Designing a Minibinder for a MazG Catalytic Core Domain

The target is a protein containing a putative catalytic core domain of the MazG family of NTP pyrophosphohydrolases. Its site is a largely helical surface where exposed hydrophobic side chains lie among charged ones.

Target sequence: MTFEEINERLKKWADDRNIGEYSDKQIMKLFEEIGELSEAINKNMSEQEIDAVGDIQVVLIILCYQRGLDPIECLNNAYNVIKDRTGKTINGTFVKSEDLEG

Starting design: SPEAEAQRRINQAKMIEAMGKVLNLKGVKFKIEDAEEAGLEGSKEYKELVALYEKLREVARAQLEELAEIAEEDGDEEMFSEYLRKIKKL

Structure prediction before any mutation:
């Protein structure tokens, strides 16, 4: 199933459950999922990590719907900001080219 | 109204602060659990971590209780229930 198909199904899923309108509950849920992901990584719980990454994406997709945002456009805009970023890795740290030519 | 909007922003900021403390509690708990697994329960550092955890937990509880009262006064049953659930899990 494509991301576009998942997005459309999640919007319908949210409408069917009357959660298409924004409330602060959606932000609280994002905090909860970040905590669950952090625990899964900390304790090497691979199945829980996969679930938490999926749940974070679901929370963000539903939030986009509630806020009138297109999650694919949001992601594309973010990628366009970083796609041409250049530099060098020095001692394990990425240093942008503009910071090297001072 | 302008007053209602300002109060909504204040309440949201309080909610974000409380949720940040709940996440911080989880981080401190990881450190406590790591120390217990390493057999370090007798150390000064472990005792300090446990004391810090209990202080942070009490602050988080107080903040969530305030938020629950605000939600109840506002008639926001969903948020009231969510804050109560968070308090029970502390």
């Amino acid at each position: 199933m494509t991301f576009e198909e998942i997005n459309e199904r999640l919007k319908k899923w949210a409408d069917d459950r009357n959660i298409g309108e924004y409330s602060d509950k959606q932000i609280m849920k994002l905090f909860e999922e970040i905590g669950e992901l952090s625990e899964a990584i900390n304790k090497n719980m691979s199945e829980q990590e996969i679930d938490a990454v999926g749940d974070i994406q679901v929370v963000l997709i539903i939030l986009c719907y509630q806020r009138g945002l297109d999650p694919i456009e949001c992601l594309n805009n973010a990628y366009n900001v970083i796609k041409d970023r250049t530099g060098k890795t020095i001692n394990g740290t990425f240093v942008k080219s503009e910071d090297l030519e001072g | 109204s302008p007053e209602a909007e300002a109060q909504r922003r204040i309440n949201q900021a309080k909610m974000i602060e409380a949720m940040g403390k709940v996440l911080n509690l989880k981080g401190v708990k990881f450190k406590i659990e790591d120390a217990e697994e390493a057999g370090l329960e007798g150390s000064k550092e472990y005792k300090e971590l446990v004391a810090l955890y209990e202080k942070l937990r009490e602050v988080a509880r107080a903040q969530l209780e305030e938020l629950a009262e605000i939600a109840e006064e506002d008639g926001d049953e969903e948020m009231f229930s969510e804050y109560l659930r968070k308090i029970k899990k502390l």

The 90-residue binder meets this site through helices 1 and 3. All structures and outcomes here are computed, not measured. Each candidate is built on the parent, the best design so far, and its substitutions are carried forward only if it outranks that parent. Target residues are marked as such, and all others belong to the binder.

1. Problem: How do Phe30→Asn and Tyr83→Met change predicted binding? Solution: They erode it severely. In the parent, Phe30 on helix 1 rests against target Ser38, Glu39 and Asn42, and Tyr83 on helix 3 meets target Met28. The candidate has no reliable pose, so its contacts are unknown. Removing both aromatic rings plausibly sacrifices packing, and the starting design remains the parent.

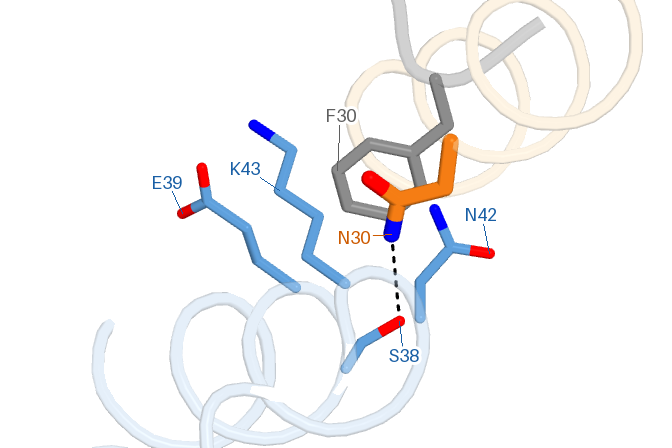
Phe30→Asn beside target Ser38, Glu39, Asn42 and Lys43, with the old side chain gray, the new one orange and target residues blue. The close-ups each come from a single predicted structure, whose polar contacts are dashed; some don't hold up in repeat predictions, and the text doesn't count them.

2. Problem: Are Gly20→Phe and Leu23→Met good or bad for predicted binding? Solution: Very bad. On helix 1, Gly20 only grazes target Phe31, while Leu23 sits against it. The model cannot place the candidate with confidence. A large ring replacing glycine may crowd target Phe31, though the more flexible methionine could also contribute.

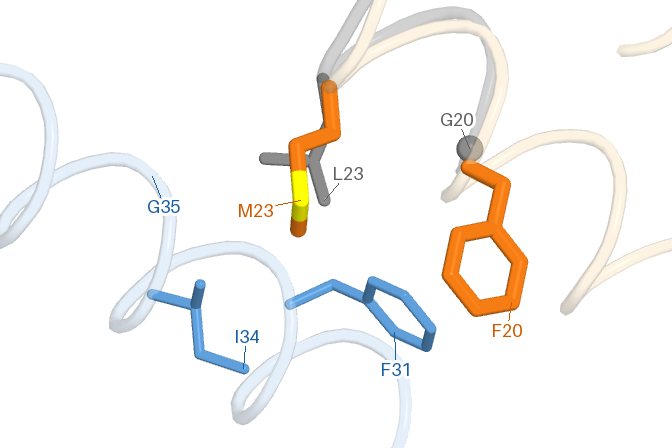
Leu23→Met and Gly20→Phe near target Phe31, Ile34 and Gly35.

3. Problem: Is the Phe30→Arg, Glu82→Asp candidate predicted to bind less well than the parent? Solution: Yes, less well. Glu82 on helix 3 lies against target Lys25 and Met28 and forms a salt bridge with that lysine, despite the nearby like charge of target Glu32. No dependable pose emerges. Aspartate keeps the charge but may lack the reach, while arginine gives up the flat nonpolar face of Phe30.

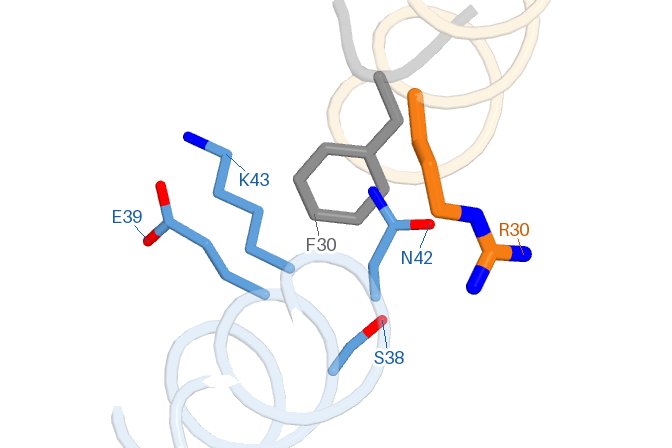
Phe30→Arg near target Ser38, Glu39, Asn42 and Lys43.

4. Problem: Were the binder to carry Met19→Phe and Tyr83→Asp, how would it fare in prediction? Solution: Likely far worse than the parent. Met19 on helix 1 contacts target Met28 and Phe31, and Tyr83 meets target Met28 from helix 3. The candidate's placement is uncertain. A rigid ring may fit where methionine does only with difficulty, and aspartate would bring a charge against a hydrophobic patch.

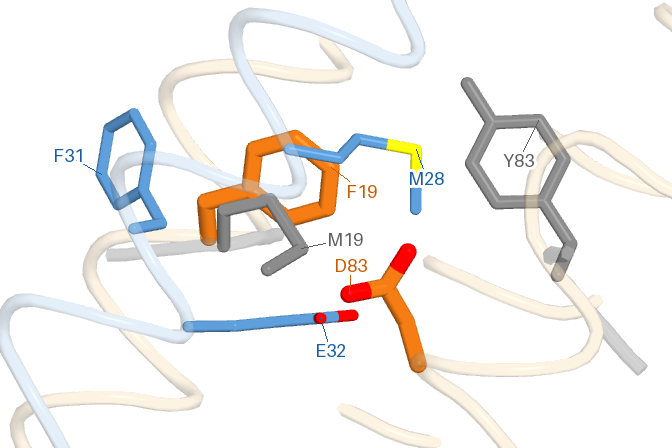
Met19→Phe and Tyr83→Asp, overlaid on the parent's pose, with target Met28, Phe31 and Glu32.

5. Problem: How does the Gln12→Asn, Met15→Tyr candidate compare with the parent? Solution: It is predicted to fare much worse. On helix 1, Gln12 hydrogen-bonds to target Asp24, and Met15 nestles against target Asp24, Ile27 and Met28. No trustworthy complex is modelled. Asparagine may be too short to keep the hydrogen bond, and tyrosine too stiff and broad for the space methionine fills.

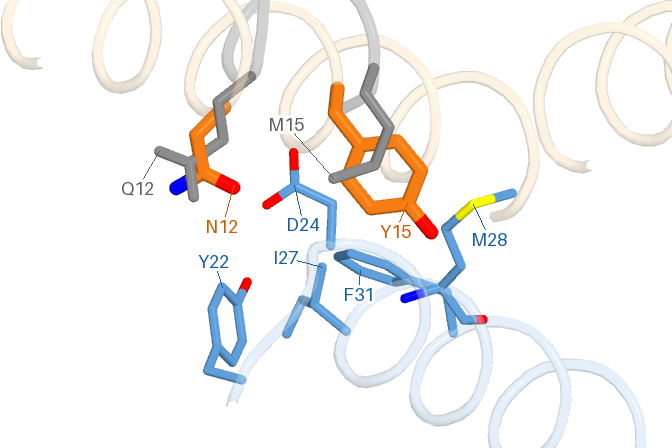
Met15→Tyr and Gln12→Asn near target Tyr22, Asp24, Ile27, Met28 and Phe31.

6. Problem: What do Met15→Phe and Ile16→Val do to predicted binding? Solution: They erode it. Phe15 keeps the contacts with target Asp24 and Ile27 but misses target Met28, and Val16 loses the faint touch of Ile16 on target Phe31. Elsewhere on helix 1, Leu23 gains target Ile34, but Gln12 loses its hydrogen bond to target Asp24. The losses apparently outweigh the gain, hinting that a flexible chain suits position 15 better than a ring.

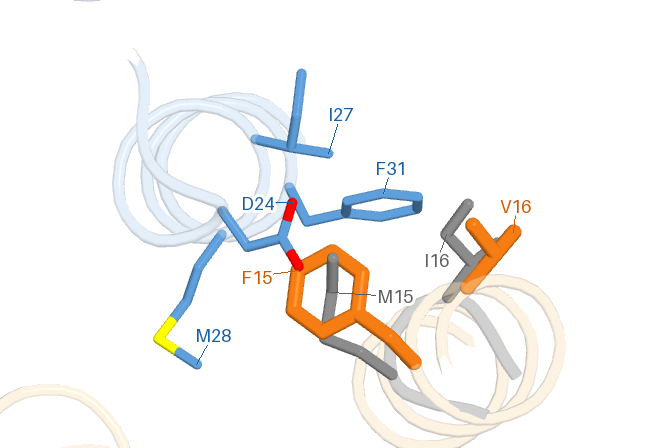
Met15→Phe and Ile16→Val beside target Asp24, Ile27, Met28 and Phe31.

7. Problem: Do Glu33→Gln and Tyr83→Met help or harm? Solution: They are predicted to do great harm. Glu33 on helix 1 forms a salt bridge with target Lys43, which neutral glutamine cannot reproduce. Methionine again removes the ring that meets target Met28. With the pose unresolved, and Tyr83→Met shared with candidate 1, we cannot tell how much the lost charge matters.

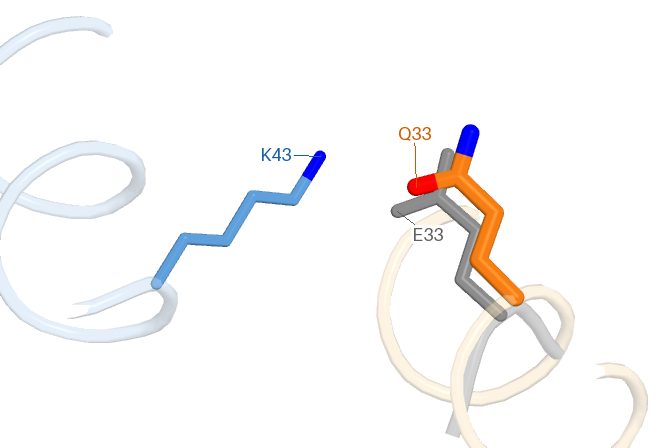
Glu33→Gln, superimposed on the parent's pose, with target Lys43.

8. Problem: With Ile16→Trp and Glu82→Tyr, is the binder expected to hold the target less well? Solution: Yes, far less well. Ile16 only brushes target Phe31, whereas Glu82 pairs with target Lys25 and lies along target Met28. The candidate finds no convincing pose. Tyrosine forfeits the charge pairing, and tryptophan may be too bulky for its place on helix 1.

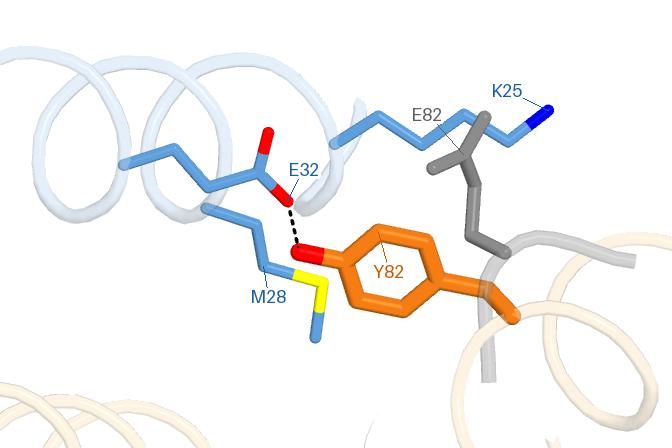
Glu82→Tyr near target Lys25, Met28 and Glu32.

9. Problem: Suppose the binder carries Met79→Ala and Arg85→Met: what does the model expect? Solution: Likely weaker binding than the parent's. On helix 3, Met79 spreads across target Asp24, Lys25 and Met28, and Arg85 forms a salt bridge with target Glu32. The new contacts cannot be read with confidence. Alanine offers little packing surface and methionine no positive charge, so either could account for the decline.

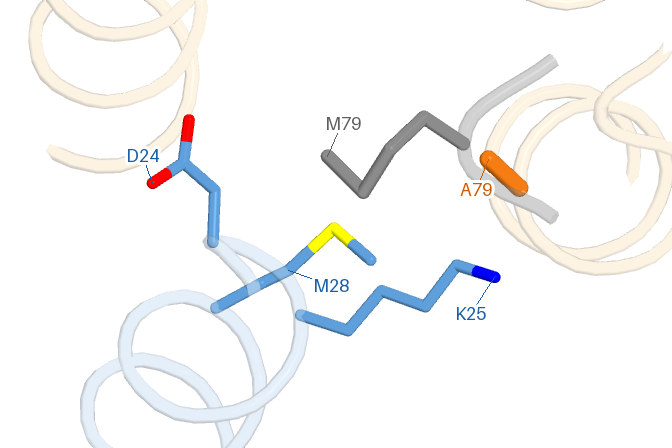
Met79→Ala near target Asp24, Lys25 and Met28.

10. Problem: How does a candidate with Glu33→Tyr and Met79→Gln fare against the target? Solution: Far worse than the parent, by prediction. Tyrosine removes the acid that pairs with target Lys43. Glutamine approaches methionine in length but would put a polar amide by target Asp24, Lys25 and Met28. No secure pose is found, perhaps because opposite ends of the interface are disturbed together.

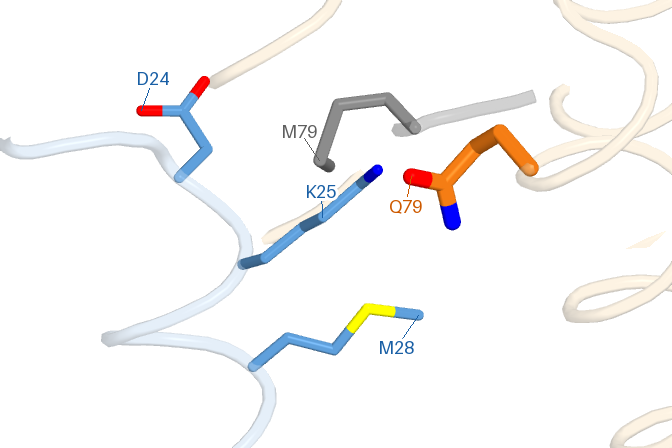
Met79→Gln beside target Asp24, Lys25 and Met28.

11. Problem: How is binding expected to change with Ile16→Leu and Arg85→Tyr? Solution: It weakens. Leucine is a modest change at a position that scarcely reaches target Phe31, while tyrosine cannot replace the salt bridge from Arg85 to target Glu32. The lost charge is a natural suspect, as in candidate 9, but the pose is doubtful and neither substitution is tested alone.

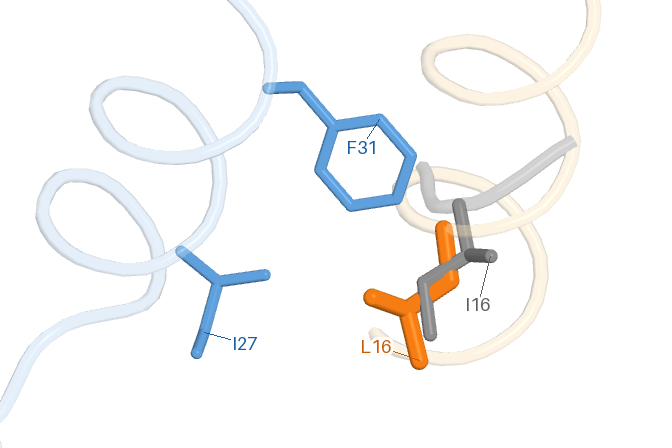
Ile16→Leu near target Ile27 and Phe31.

12. Problem: Good or bad for predicted binding: Leu23→Ala with Phe30→Glu? Solution: Very bad. Alanine shortens the side chain that leans on target Phe31. Glutamate replaces the ring lying over target Ser38, Glu39 and Asn42, and could be repelled by target Glu39. Helix 1 presumably loses hydrophobic support, although the model offers no firm pose to confirm it.

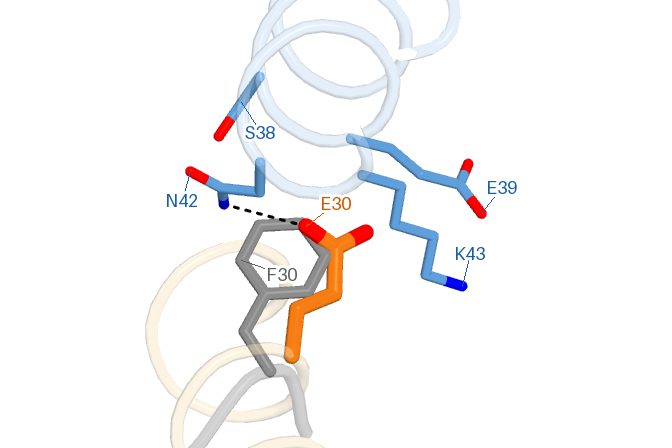
Phe30→Glu beside target Ser38, Glu39, Asn42 and Lys43.

13. Problem: Does the Gln12→Phe, Leu23→Tyr candidate bind less well in the model? Solution: Yes, by a wide margin. Phenylalanine cannot donate the hydrogen bond that Gln12 makes to target Asp24, and tyrosine is bulkier than the leucine next to target Phe31. The binding geometry is left uncertain. Methionine, alanine and tyrosine at position 23 all appear in poorer candidates, which suggests that leucine's shape fits well.

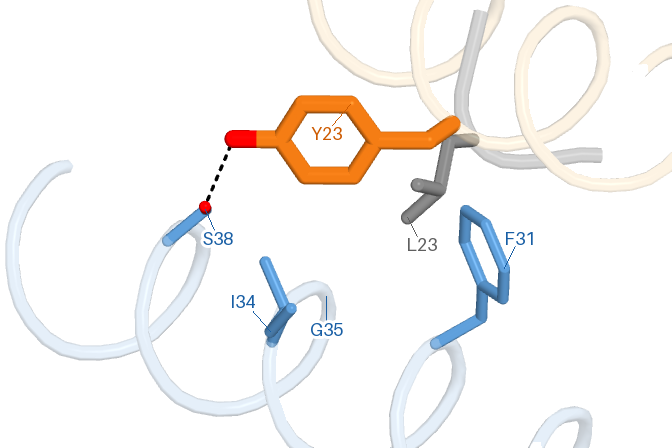
Leu23→Tyr near target Phe31, Ile34, Gly35 and Ser38.

14. Problem: If the binder took Met79→Thr and Glu82→Met, how would it compare with the parent? Solution: Likely far worse, according to the prediction. Both original residues contact target Lys25 and Met28. Threonine is short and less suited to a helix, while methionine cannot form a salt bridge with target Lys25. The candidate is not reliably docked, and any relief from the like charge of target Glu32 seems insufficient.

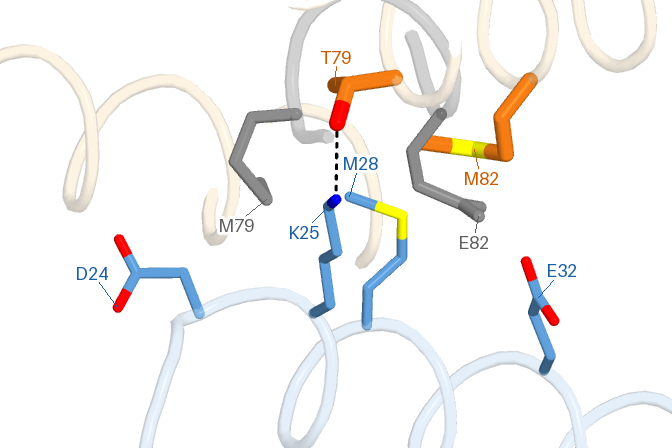
Glu82→Met and Met79→Thr near target Asp24, Lys25, Met28 and Glu32.

15. Problem: Can you say how the Met79→Ser, Lys86→Ser candidate fares? Solution: It is predicted to fare much worse. Lys86 on helix 3 lays its carbon chain against target Met28 and Glu32 and forms a salt bridge with the latter. Met79 also touches target Met28. The prediction settles on no clear pose, and small polar serines probably leave that target methionine poorly covered.

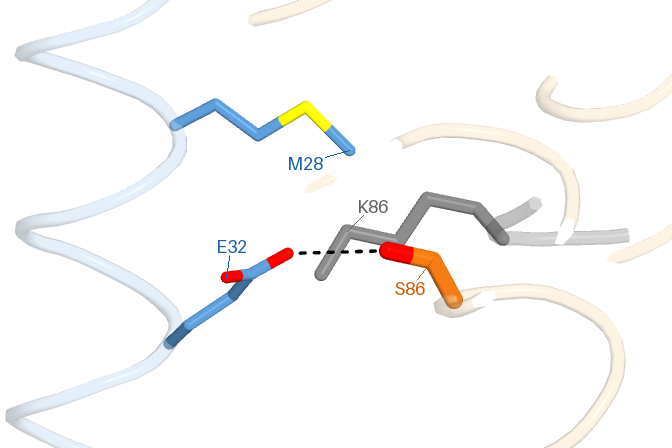
Lys86→Ser beside target Met28 and Glu32.

16. Problem: What effect do Met79→Gln and Tyr83→His have on predicted binding? Solution: They erode it sharply. The original residues lie a turn apart on helix 3, and both contact target Met28. Histidine keeps a ring, but a smaller and more polar one, and glutamine adds further polarity. The pose is unreliable, so a mismatch with this hydrophobic spot remains an inference.

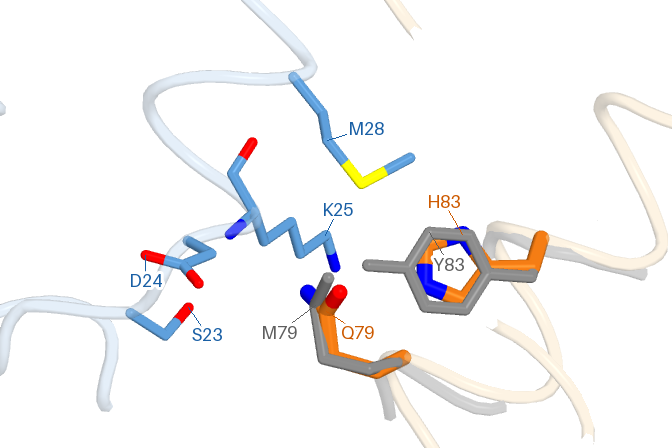
Met79→Gln and Tyr83→His, laid over the parent's pose, with target Ser23, Asp24, Lys25 and Met28.

17. Problem: Are Met19→Gly and Tyr83→Asn favorable or unfavorable in the model? Solution: Strongly unfavorable. Glycine removes the side chain spanning target Met28 and Phe31 and may loosen helix 1. Asparagine puts a small amide where tyrosine meets target Met28. No credible pose results. Every replacement of Tyr83 accompanies a steep decline, though always with a second substitution.

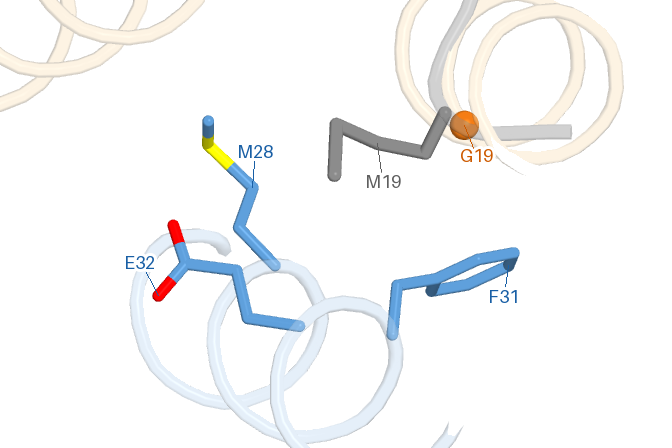
Met19→Gly, placed on the parent's pose, with target Met28, Phe31 and Glu32.

18. Problem: Is the Gly20→Ser, Lys86→Val candidate predicted to bind less well than the parent? Solution: No, it is predicted to bind better. Ser20, like glycine, only skims target Phe31. Val86 keeps the contact with target Met28 but gives up target Glu32, which gains a salt bridge from Lys89. Leu23 now reaches target Ile34, and Glu78 hydrogen-bonds to target Ser23. Met79 leaves target Met28, while Glu82 is no longer close to the like charge of target Glu32. Valine may preserve nonpolar cover that serine at 86 could not, and Ser20 may steady helix 1 without phenylalanine's bulk. The credit cannot be divided, and both substitutions enter the new parent.

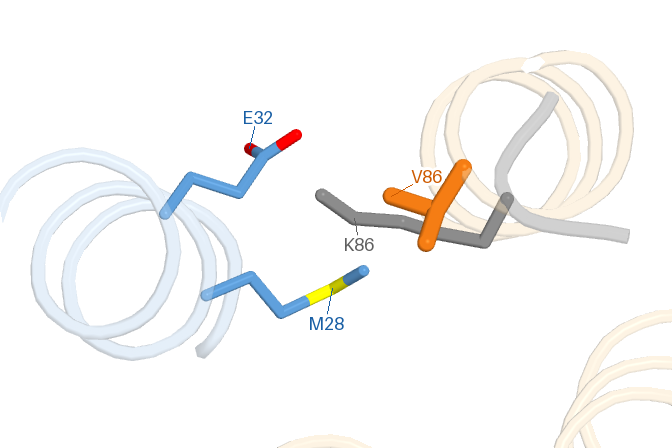
Lys86→Val near target Met28 and Glu32.

19. Problem: Were this parent to take Phe30→Leu and Asp34→Ala, how would it fare? Solution: Likely better, the model predicts. Leu30 keeps target Glu39 and Asn42 and trades target Ser38 for target Lys43. Unlike asparagine, arginine or glutamate, leucine preserves a nonpolar side chain here, which may suit the carbon portions of those target residues. Position 34 on helix 1 has no consistent target contact before or after, though alanine may stabilize the helix. Glu33 now lies near the like charge of target Glu39, so the contacts explain the gain only partly. Both substitutions are kept.

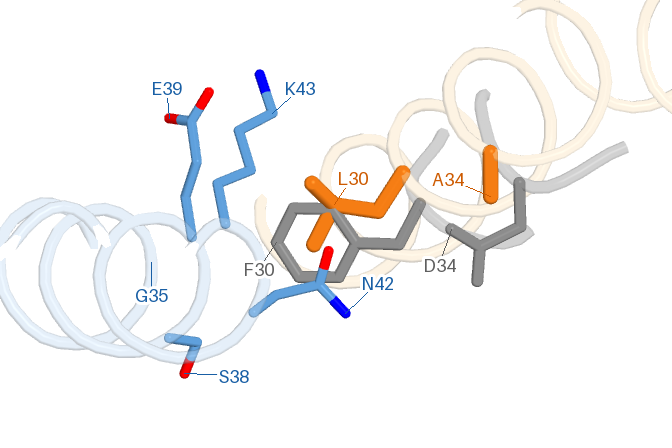
Phe30→Leu and Asp34→Ala near target Gly35, Ser38, Glu39, Asn42 and Lys43.

Candidate 19 is the best design overall, carrying Gly20→Ser, Phe30→Leu, Asp34→Ala and Lys86→Val. Its interface is confidently modelled, and it is predicted to bind far better than the starting design.

Final design: SPEAEAQRRINQAKMIEAMSKVLNLKGVKLKIEAAEEAGLEGSKEYKELVALYEKLREVARAQLEELAEIAEEDGDEEMFSEYLRVIKKL

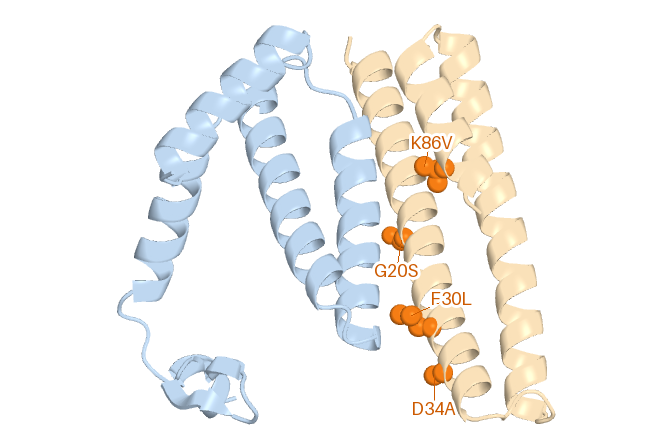
The whole final complex, with the target pale blue, the binder pale orange and side chains that differ from the start as orange spheres.

What does this target want from a binder? Because substitutions come in pairs, individual preferences are inferences. The predictions favor hydrophobic cover around target Met28, from flexible Met15 and Met19, aromatic Tyr83 and compact Val86, with Met19 also reaching target Phe31. They favor leucine at 23 against target Ile34, leucine at 30 along target Glu39, Asn42 and Lys43, and methionine at 79 over target Asp24 and Lys25. A small residue suits position 20, and alanine suits 34.

Around that packing, the predictions favor complementary polar partners: Gln12 for target Asp24, Glu78 for target Ser23, Glu82 beside target Lys25, Lys26 for target Glu39, Glu33 for target Lys43, and Arg85 and Lys89 for target Glu32. They disfavor new aromatic rings at 12, 15, 16, 19, 20 or 23, small or polar replacements at 79 and 83, polar or charged residues at 30, and removing the charge at 33, 82 or 85.